Biochemist: The target is an aldehyde-activating protein from Polyangia, possibly just one domain of it. The site mixes exposed tryptophans and aliphatic side chains with acidic loops. How does a binder cover the greasy parts without stranding those charges away from water?

The target sequence is: MDHDDTTRDAAATNATRTLHGSCHCGLVRFEVDHDPTAEATGCNCVNCTKVGVAGLIVNPAAFRLVQGEDALGMYTWGASGMRRYFCNHCGVHGFVRGNVAELGGEYVSVSLHSIDGVEITEVKVAHWDGRHDNWQAGPRETPWPILDAEIAVPVEV

The starting design, a 93-residue minibinder, is: GYDFDSDEEFEDFLRNAMRAIFMFQQQGRSGEMADDRREIIRAIKEWRKAKGKKKKALQKKIVEMLKEFFETYFGPDAFERFMRIFRERRRRQ

Predicted structure:
């Protein structure tokens, strides 16, 4: 039973706070309830690489679009049903909505780079190797390569 | 329990389970989840190096660790639901 406030130091204060995010032009604004010191999630998949994104992954109940629903564009791809939302005016992406069919649940991944008022350059990123479907290796502290391992040189004809 | 026909099938199971973990992370428990995730990854690395009886024992251990992880962080029915979908996909290969 951890009800003693005097033992809740910095490590125990991974407390959720309401973080605010926005696009560049100000039309799109959102909130996410998240621990600002928690690591973000990175992936070297093609979509994430081309966007240049790391995500704060939360339950949908922790996310609120405050302003700009009519200014959002949406891009979806592949069989995954992932929906990337961005501001139609300035092009800045803000968040992805997805569904993990195996677990029957939805999630929201909020762009770390769109969060205001947090020192985002100090947030650690856990990097996964989604490009090579190498999920079982788990995350690491540095990005995974985006090119395949050295291939045997083809016989030239 | 949960049986696998080959190392290839078990590897595919691991891939899909860890992908689900990547996609469905819960806030508010991130440190606890990260610790548990690291233990699973360590066990997977040991499984890859192991042979014979030890490899089979590690396989059972990893399945139990993943089941507990899913049930702890994703809900009491999460692992059973995951396994049903995983096996359904394997049948359609």
């Amino acid at each position: 039973m951890d009800h003693d406030d005097t033992t809740r130091d910095a490590a125990a204060t991974n407390a959720t706070r309401t973080l605010h995010g926005s696009c560049h032009c100000g039309l799109v604004r959102f909130e996410v309830d998240h621990d600002p010191t928690a690591e973000a999630t990175g992936c070297n998949c093609v979509n994430c690489t081309k966007v240049g994104v790391a995500g704060l992954i939360v339950n949908p109940a922790a996310f609120r679009l405050v302003q700009g629903e009519d200014a959002l564009g949406m891009y979806t791809w592949g069989a995954s049903g992932m929906r990337r939302y961005f501001c139609n005016h300035c092009g800045v992406h803000g968040f992805v909505r997805g569904n993990v069919a195996e677990l029957g649940g939805e999630y929201v991944s909020v762009s770390l780079h769109s969060i205001d008022g947090v020192e985002i350059t100090e947030v650690k990123v856990a990097h996964w190797d989604g490009r090579h479907d190498n999920w079982q290796a788990g995350p690491r502290e540095t990005p995974w390569p985006i090119l395949d391992a050295e291939i045997a040189v083809p016989v030239e004809v | 329990g949960y049986d696998f026909d080959s190392d290839e099938e078990f590897e595919d199971f691991l891939r899909n389970a860890m992908r689900a973990i990547f996609m469905f992370q819960q806030q508010g428990r991130s440190g606890e989840m990260a610790d548990d995730r690291r233990e699973i990854i360590r066990a997977i690395k040991e499984w890859r190096k192991a042979k014979g009886k030890k490899k089979k024992a590690l396989q059972k251990k990893i399945v139990e660790m993943l089941k507990e992880f899913f049930e702890t962080y994703f809900g009491p029915d999460a692992f059973e639901r995951f396994m049903r979908i995983f096996r359904e996909r394997r049948r359609r290969q």

Structural biologist: Initially, its first helix lies against target Trp128 and Trp135, while its third and fourth helices meet the loop carrying target Glu102 and Leu103. All structures and shifts in binding here are computed, and none has been checked by measurement.

Biochemist: What does Ala20Gly do in the binder's first helix?

Structural biologist: Predicted binding is essentially unchanged. Alanine only grazes target Leu103, as does glycine, so the methyl group seems to contribute little. Binder Arg15 loses a hydrogen bond to the target Asp133 backbone at no evident cost. The parent sequence, meaning the best design so far, stays.

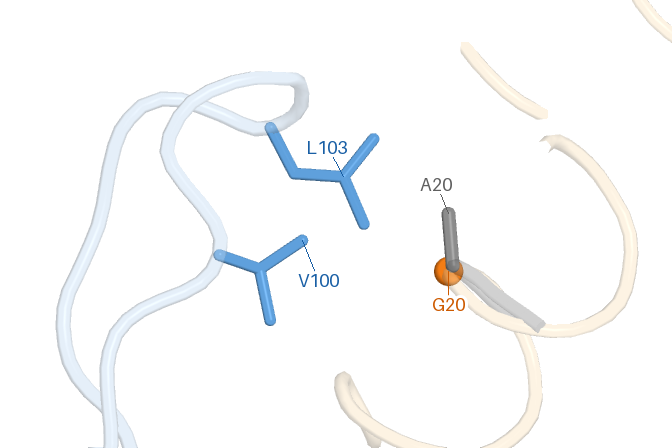
Ala20Gly near target Val100 and Leu103, with the old side chain gray, the new one orange and target residues blue. Only one of the repeated predictions is pictured each time, with dashes for its possible hydrogen bonds; only those that persist from model to model count as bonds in the text.

Biochemist: And Phe22Met, in the same helix?

Structural biologist: The modelled interaction gets stronger, and this mutant becomes the parent sequence. Methionine keeps the ring's contacts with target Thr41, Trp128 and Trp135, but gives up Cys43. Meanwhile, binder Arg19 gains a salt bridge to target Glu102, and binder Ala20 packs against that glutamate. Perhaps a flexible side chain lets the helix settle more comfortably.

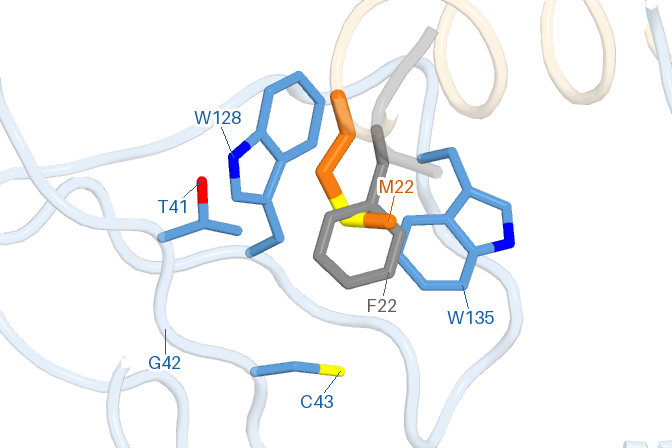
Phe22Met beside target Thr41, Cys43, Trp128 and Trp135.

Biochemist: What about Arg19Lys+Met22Phe?

Structural biologist: That pair is disfavored by the calculation. Phenylalanine regains target Cys43, while lysine keeps target Trp135 but loses the packing and salt bridge with Glu102. Restoring the ring undoes the previous gain, so it could explain the outcome without any penalty from lysine.

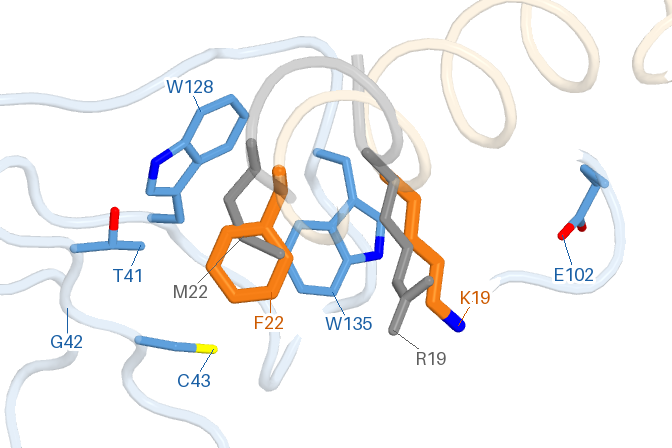
Arg19Lys+Met22Phe with target Thr41, Glu102, Trp128 and Trp135.

Biochemist: How does Phe24Val+Phe70Val fare?

Structural biologist: It is predicted to bind more weakly. In the loop after the first helix, Val24 contacts target Val100 and Leu103, where phenylalanine only brushed Asn59. In the third helix, Val70 still meets target Leu103. However, binder Met18 loses target Trp128. Shrinking both aromatics may loosen the binder's own packing, though their effects cannot be separated.

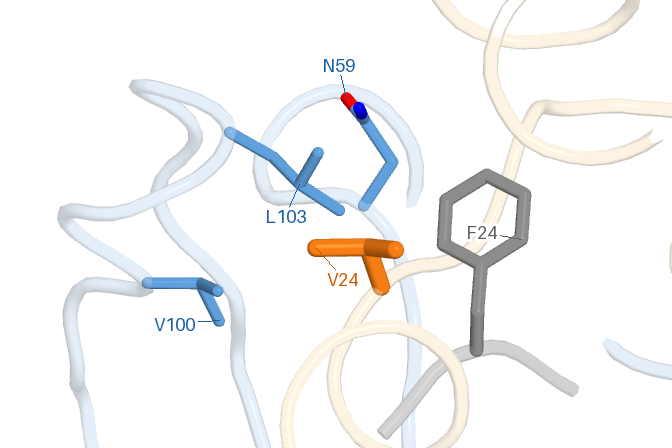
Phe24Val near target Asn59, Val100 and Leu103.

Biochemist: What happens with Met18Gln+Gln25Arg?

Structural biologist: The modelled interaction gets much weaker. Binder Met18 lies against target Trp128, Trp135 and Gln136, and glutamine loses Trp128. A polar amide is plausibly a poor substitute for a thioether beside these rings. In the binder loop, Arg25 packs on target Ile57, which glutamine only skimmed, but it also brings a charge near that hydrophobic residue. Either substitution could be responsible.

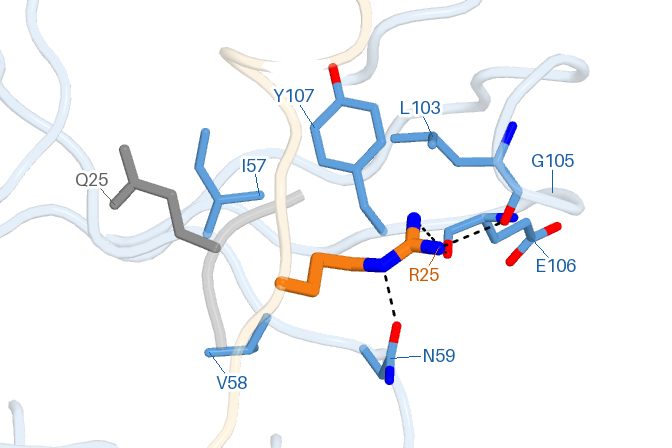
Gln25Arg near target Ile57, Val58 and Asn59.

Biochemist: And Met18Ile+Gln25Met, at the same positions?

Structural biologist: The calculation strongly disfavors this one too. Ile18 keeps all of methionine's partners, and Met25 rests on target Ile57, so those contacts do not explain the drop. Binder Arg19 loses its bridge to target Glu102, which might reflect a shifted helix. Hydrophobicity at both positions is apparently not enough.

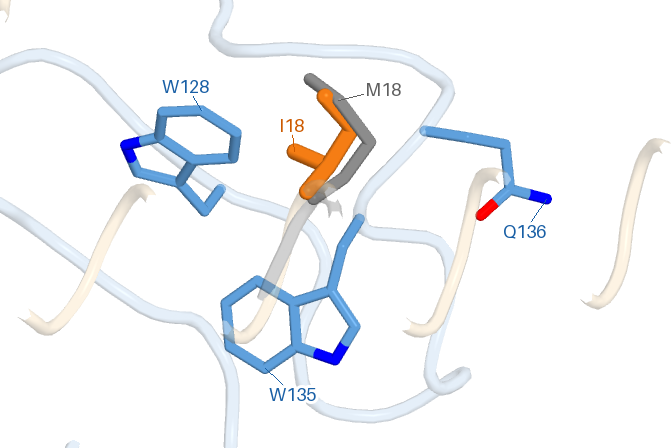
Met18Ile against target Trp128, Trp135 and Gln136.

Biochemist: What comes of Gln25His+Gln26Val in the loop?

Structural biologist: Predicted binding is far weaker. His25 packs on target Ile57, while Val26 has no steady partner, losing glutamine's faint touch on target Asn59. Binder Arg37 also loses target Pro139. Every replacement of Gln25 gains Ile57 packing yet belongs to a strongly disfavored mutant. I suspect the glutamine matters, although it never changes alone.

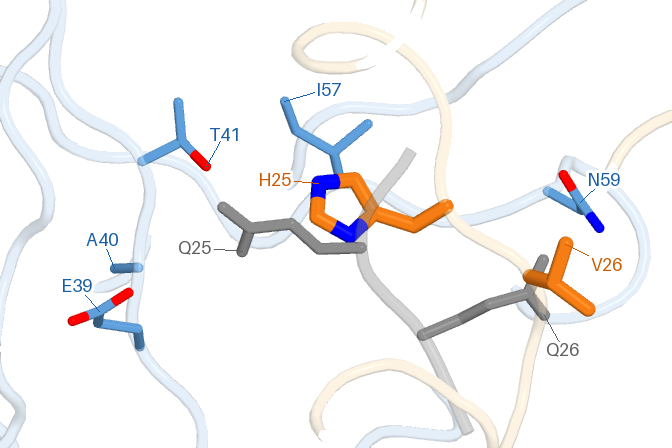
Gln25His+Gln26Val near target Thr41, Ile57 and Asn59.

Biochemist: How about Ser30Ala+Arg48Gln, in the second helix?

Structural biologist: This mutant is predicted to bind more tightly, and both substitutions enter the parent sequence. Ala30 packs against target Ala38, which serine hardly reached. Position 48 only grazes target Gln136 with either side chain. A methyl group suits a small nonpolar neighbor, and alanine favors helices, but removing the arginine may also contribute.

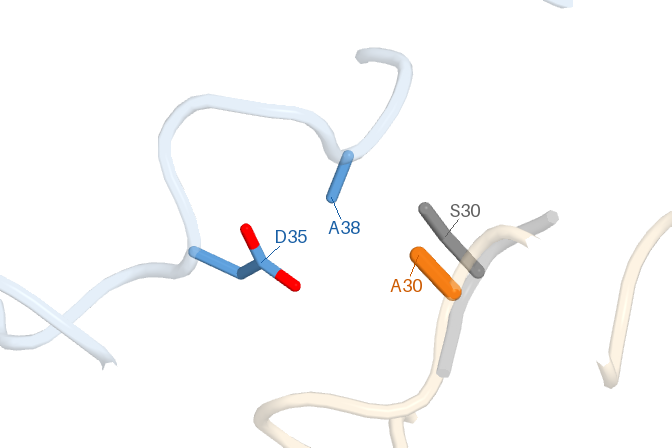
Ser30Ala beside target Asp35 and Ala38.

Biochemist: What does Arg15Thr do in the first helix?

Structural biologist: It weakens the modelled interaction. Arginine packs on target Asp133 and Gln136 and forms a salt bridge with the aspartate. Threonine instead touches target Trp135 and hydrogen bonds to Gln136. As this is a lone substitution, the cost traces to position 15, probably because a short, neutral side chain leaves Asp133 unpaired.

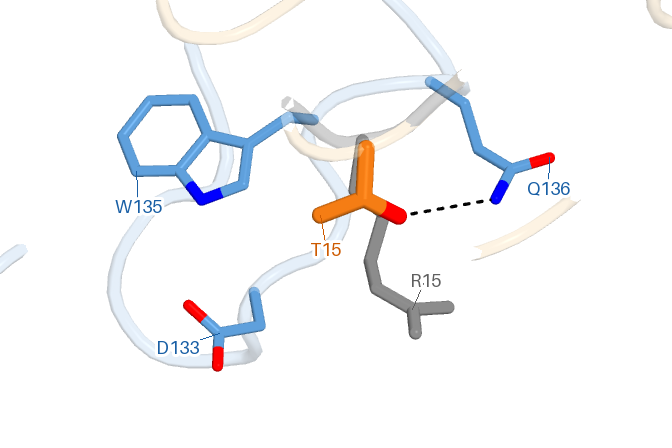
Arg15Thr with target Asp133, Trp135 and Gln136.

Biochemist: And Ala78Gly, in the fourth helix?

Structural biologist: The calculation disfavors it. Alanine is in marginal contact with target Leu103, and glycine with Glu102, so direct contacts explain little. Elsewhere, binder Asn16 and Arg19 lose target Glu102, while binder Arg89 bridges to it. Glycine may loosen this helix and disturb how the binder holds the target loop.

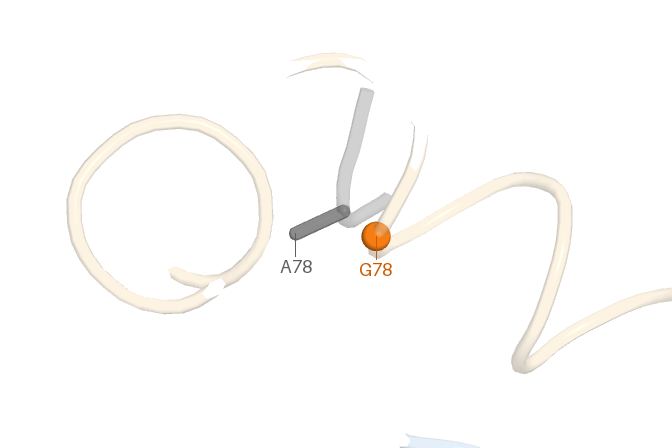
Ala78Gly, with no target residue close enough to be drawn.

Biochemist: What is the result for Leu14Glu+Arg19Asn?

Structural biologist: Modelled binding weakens sharply. Position 14, in the first helix, stays at the fringe of target Gln136. Asn19 retains target Trp135 but loses Glu102, and binder Arg37 loses its bridge to target Glu39. Removing a positive charge while adding a negative one plausibly suits this acidic surface poorly, though neither substitution is isolated.

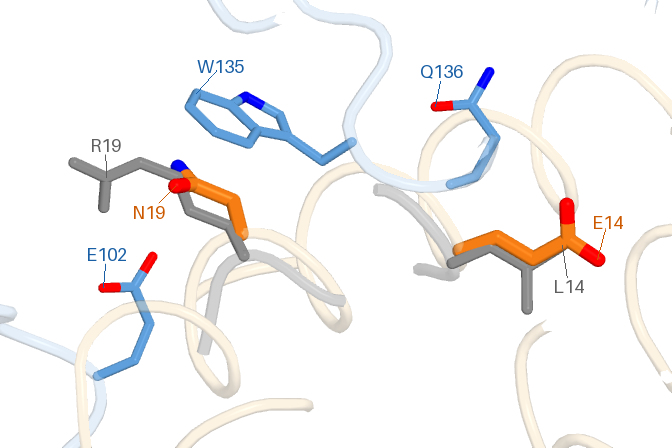
Leu14Glu+Arg19Asn near target Glu102, Trp135 and Gln136.

Biochemist: What about Arg19Tyr+Phe82Lys?

Structural biologist: Weaker binding is predicted. Tyrosine also keeps target Trp135 and loses Glu102. In the fourth helix, Phe82 packs against target Glu102, whereas lysine scarcely reaches it despite the complementary charge. Lysine, asparagine and tyrosine at position 19 all miss the glutamate, suggesting that arginine's reach lets it serve both partners.

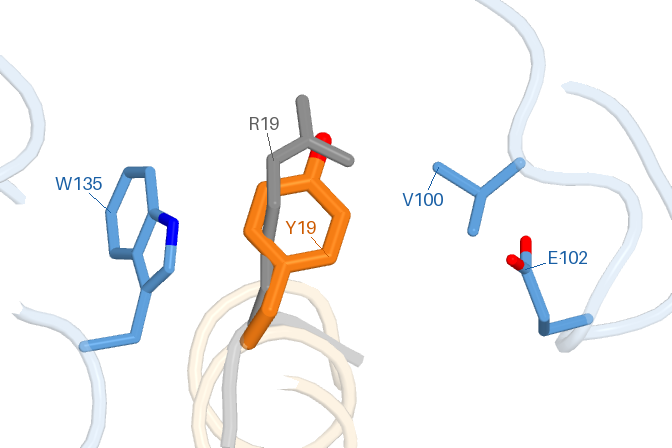
Arg19Tyr with target Val100, Glu102 and Trp135.

Biochemist: And Arg37Ile+Ile41Leu, in the second helix?

Structural biologist: The pair is disfavored by the calculation. Binder Arg37 forms a salt bridge with target Glu39 and lies along Trp128 and Pro139, whereas isoleucine keeps only a trace of contact with the proline. Leu41 rests on target Gly138 just as isoleucine does. Losing the arginine therefore looks like the likelier cause.

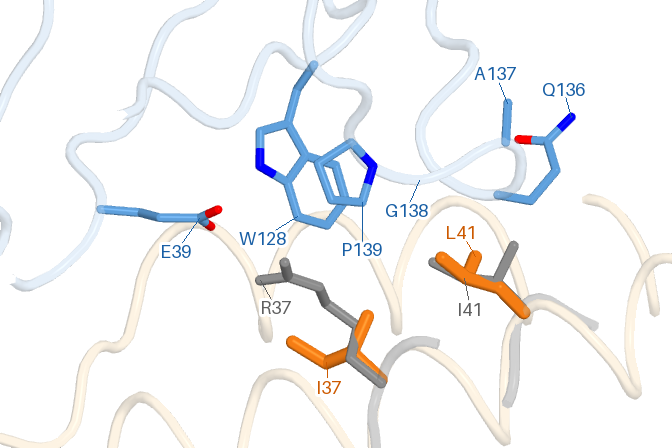
Arg37Ile+Ile41Leu near target Glu39, Trp128, Gly138 and Pro139.

Biochemist: How does Met23Leu+Ile41Val compare?

Structural biologist: It comes out about level in the calculation, so the parent sequence stays. Leu23, closing the first helix, preserves methionine's packing on target Val100 and Tyr107. The shorter Val41 only skims target Gln136, Ala137 and Gly138. Binder Arg19 loses target Glu102 here too, while binder Arg89 picks it up, so that particular bridge cannot be indispensable.

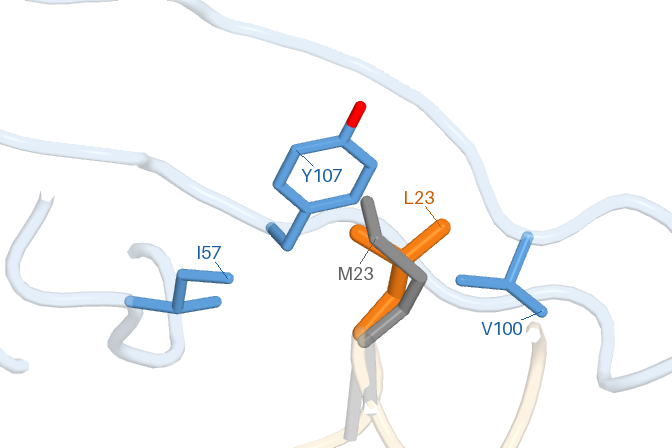
Met23Leu against target Ile57, Val100 and Tyr107.

Biochemist: What happens with Arg15Lys+Ile41Leu?

Structural biologist: The modelled interaction holds steady, and neither substitution is carried forward. Lysine keeps the salt bridge to target Asp133 and the packing on Gln136, while leucine still covers target Gly138. Set beside threonine, this suggests that position 15 needs a long, positive side chain. The tolerance of Leu41 also points to Arg37Ile as the costly substitution earlier.

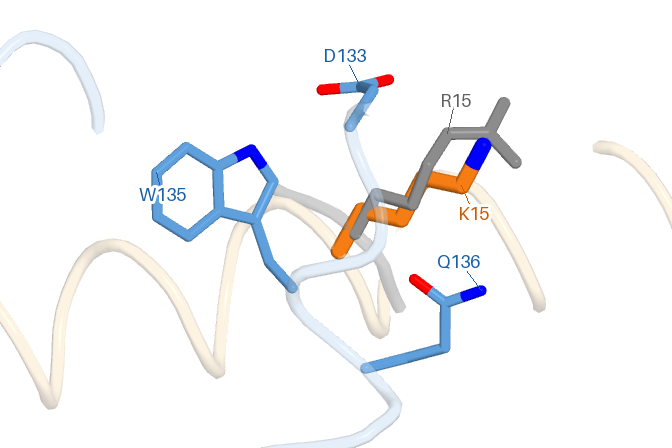
Arg15Lys with target Asp133, Trp135 and Gln136.

Biochemist: And Met22Trp+Phe82Met?

Structural biologist: This mutant is predicted to bind much more weakly. Tryptophan keeps methionine's partners and adds target Cys43 and Met82. The binder's own new Met82 loses most of phenylalanine's contact with target Glu102, and binder Ile85 loses target Leu103. As with Phe22, a ring reaching Cys43 may hold the helix in a poorer position, but the second substitution could share the cost.

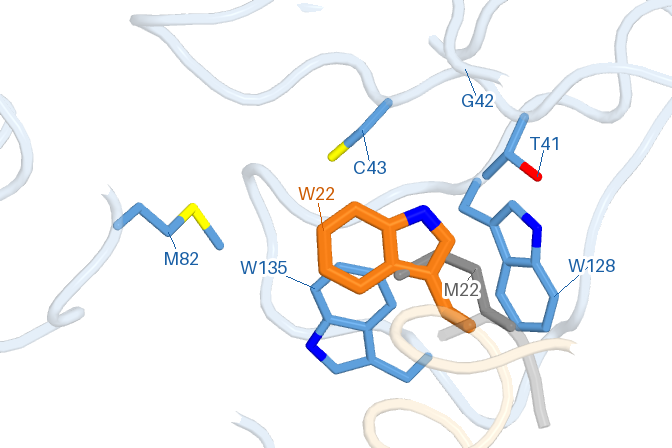
Met22Trp among target Thr41, Cys43, Met82, Trp128 and Trp135.

Biochemist: Which design is best overall?

Structural biologist: It is the one carrying Phe22Met+Ser30Ala+Arg48Gln. It is predicted to bind far more tightly than the starting design, and its interface is modelled with confidence.

Its sequence is: GYDFDSDEEFEDFLRNAMRAIMMFQQQGRAGEMADDRREIIRAIKEWQKAKGKKKKALQKKIVEMLKEFFETYFGPDAFERFMRIFRERRRRQ

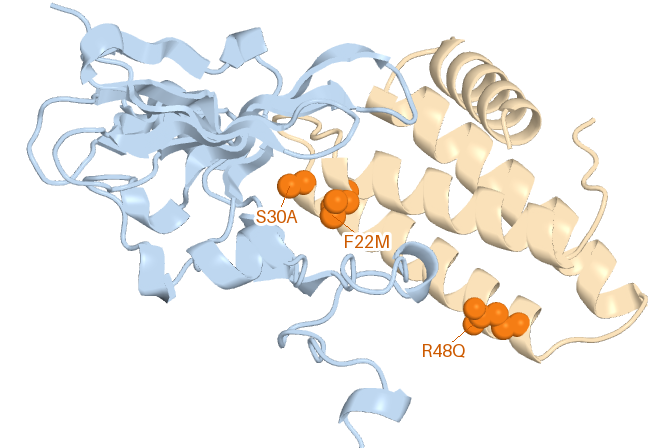
The final complex, with the target pale blue, the binder pale orange and side chains that differ from the start as orange spheres.

Biochemist: So what does this target want from a binder?

Structural biologist: The predictions favor flexible hydrophobic side chains on the tryptophans, flanked by long positive ones. Binder Met18 and Met22 cover target Trp128 and Trp135, with the clearest evidence at position 22. Methionine or leucine at binder position 23 covers target Val100 and Tyr107. Binder Phe24, Phe70, Phe74, Phe82 and Ile85 gather around target Glu102 and Leu103.

For the charges, the calculation favors arginine or lysine at binder position 15 for target Asp133, and probably Arg19 for target Glu102 and Arg37 for target Glu39. It also prefers Ala30 together with Gln48, while binder position 41 appears to accept several aliphatic residues.

The predictions argue against an aromatic ring at binder position 22, threonine at 15 and glycine at 78. Replacing Met18 or Gln25 looks risky, although that evidence comes from paired substitutions. Extra contacts alone are a poor guide, since several mutants gain them while their modelled interaction gets weaker.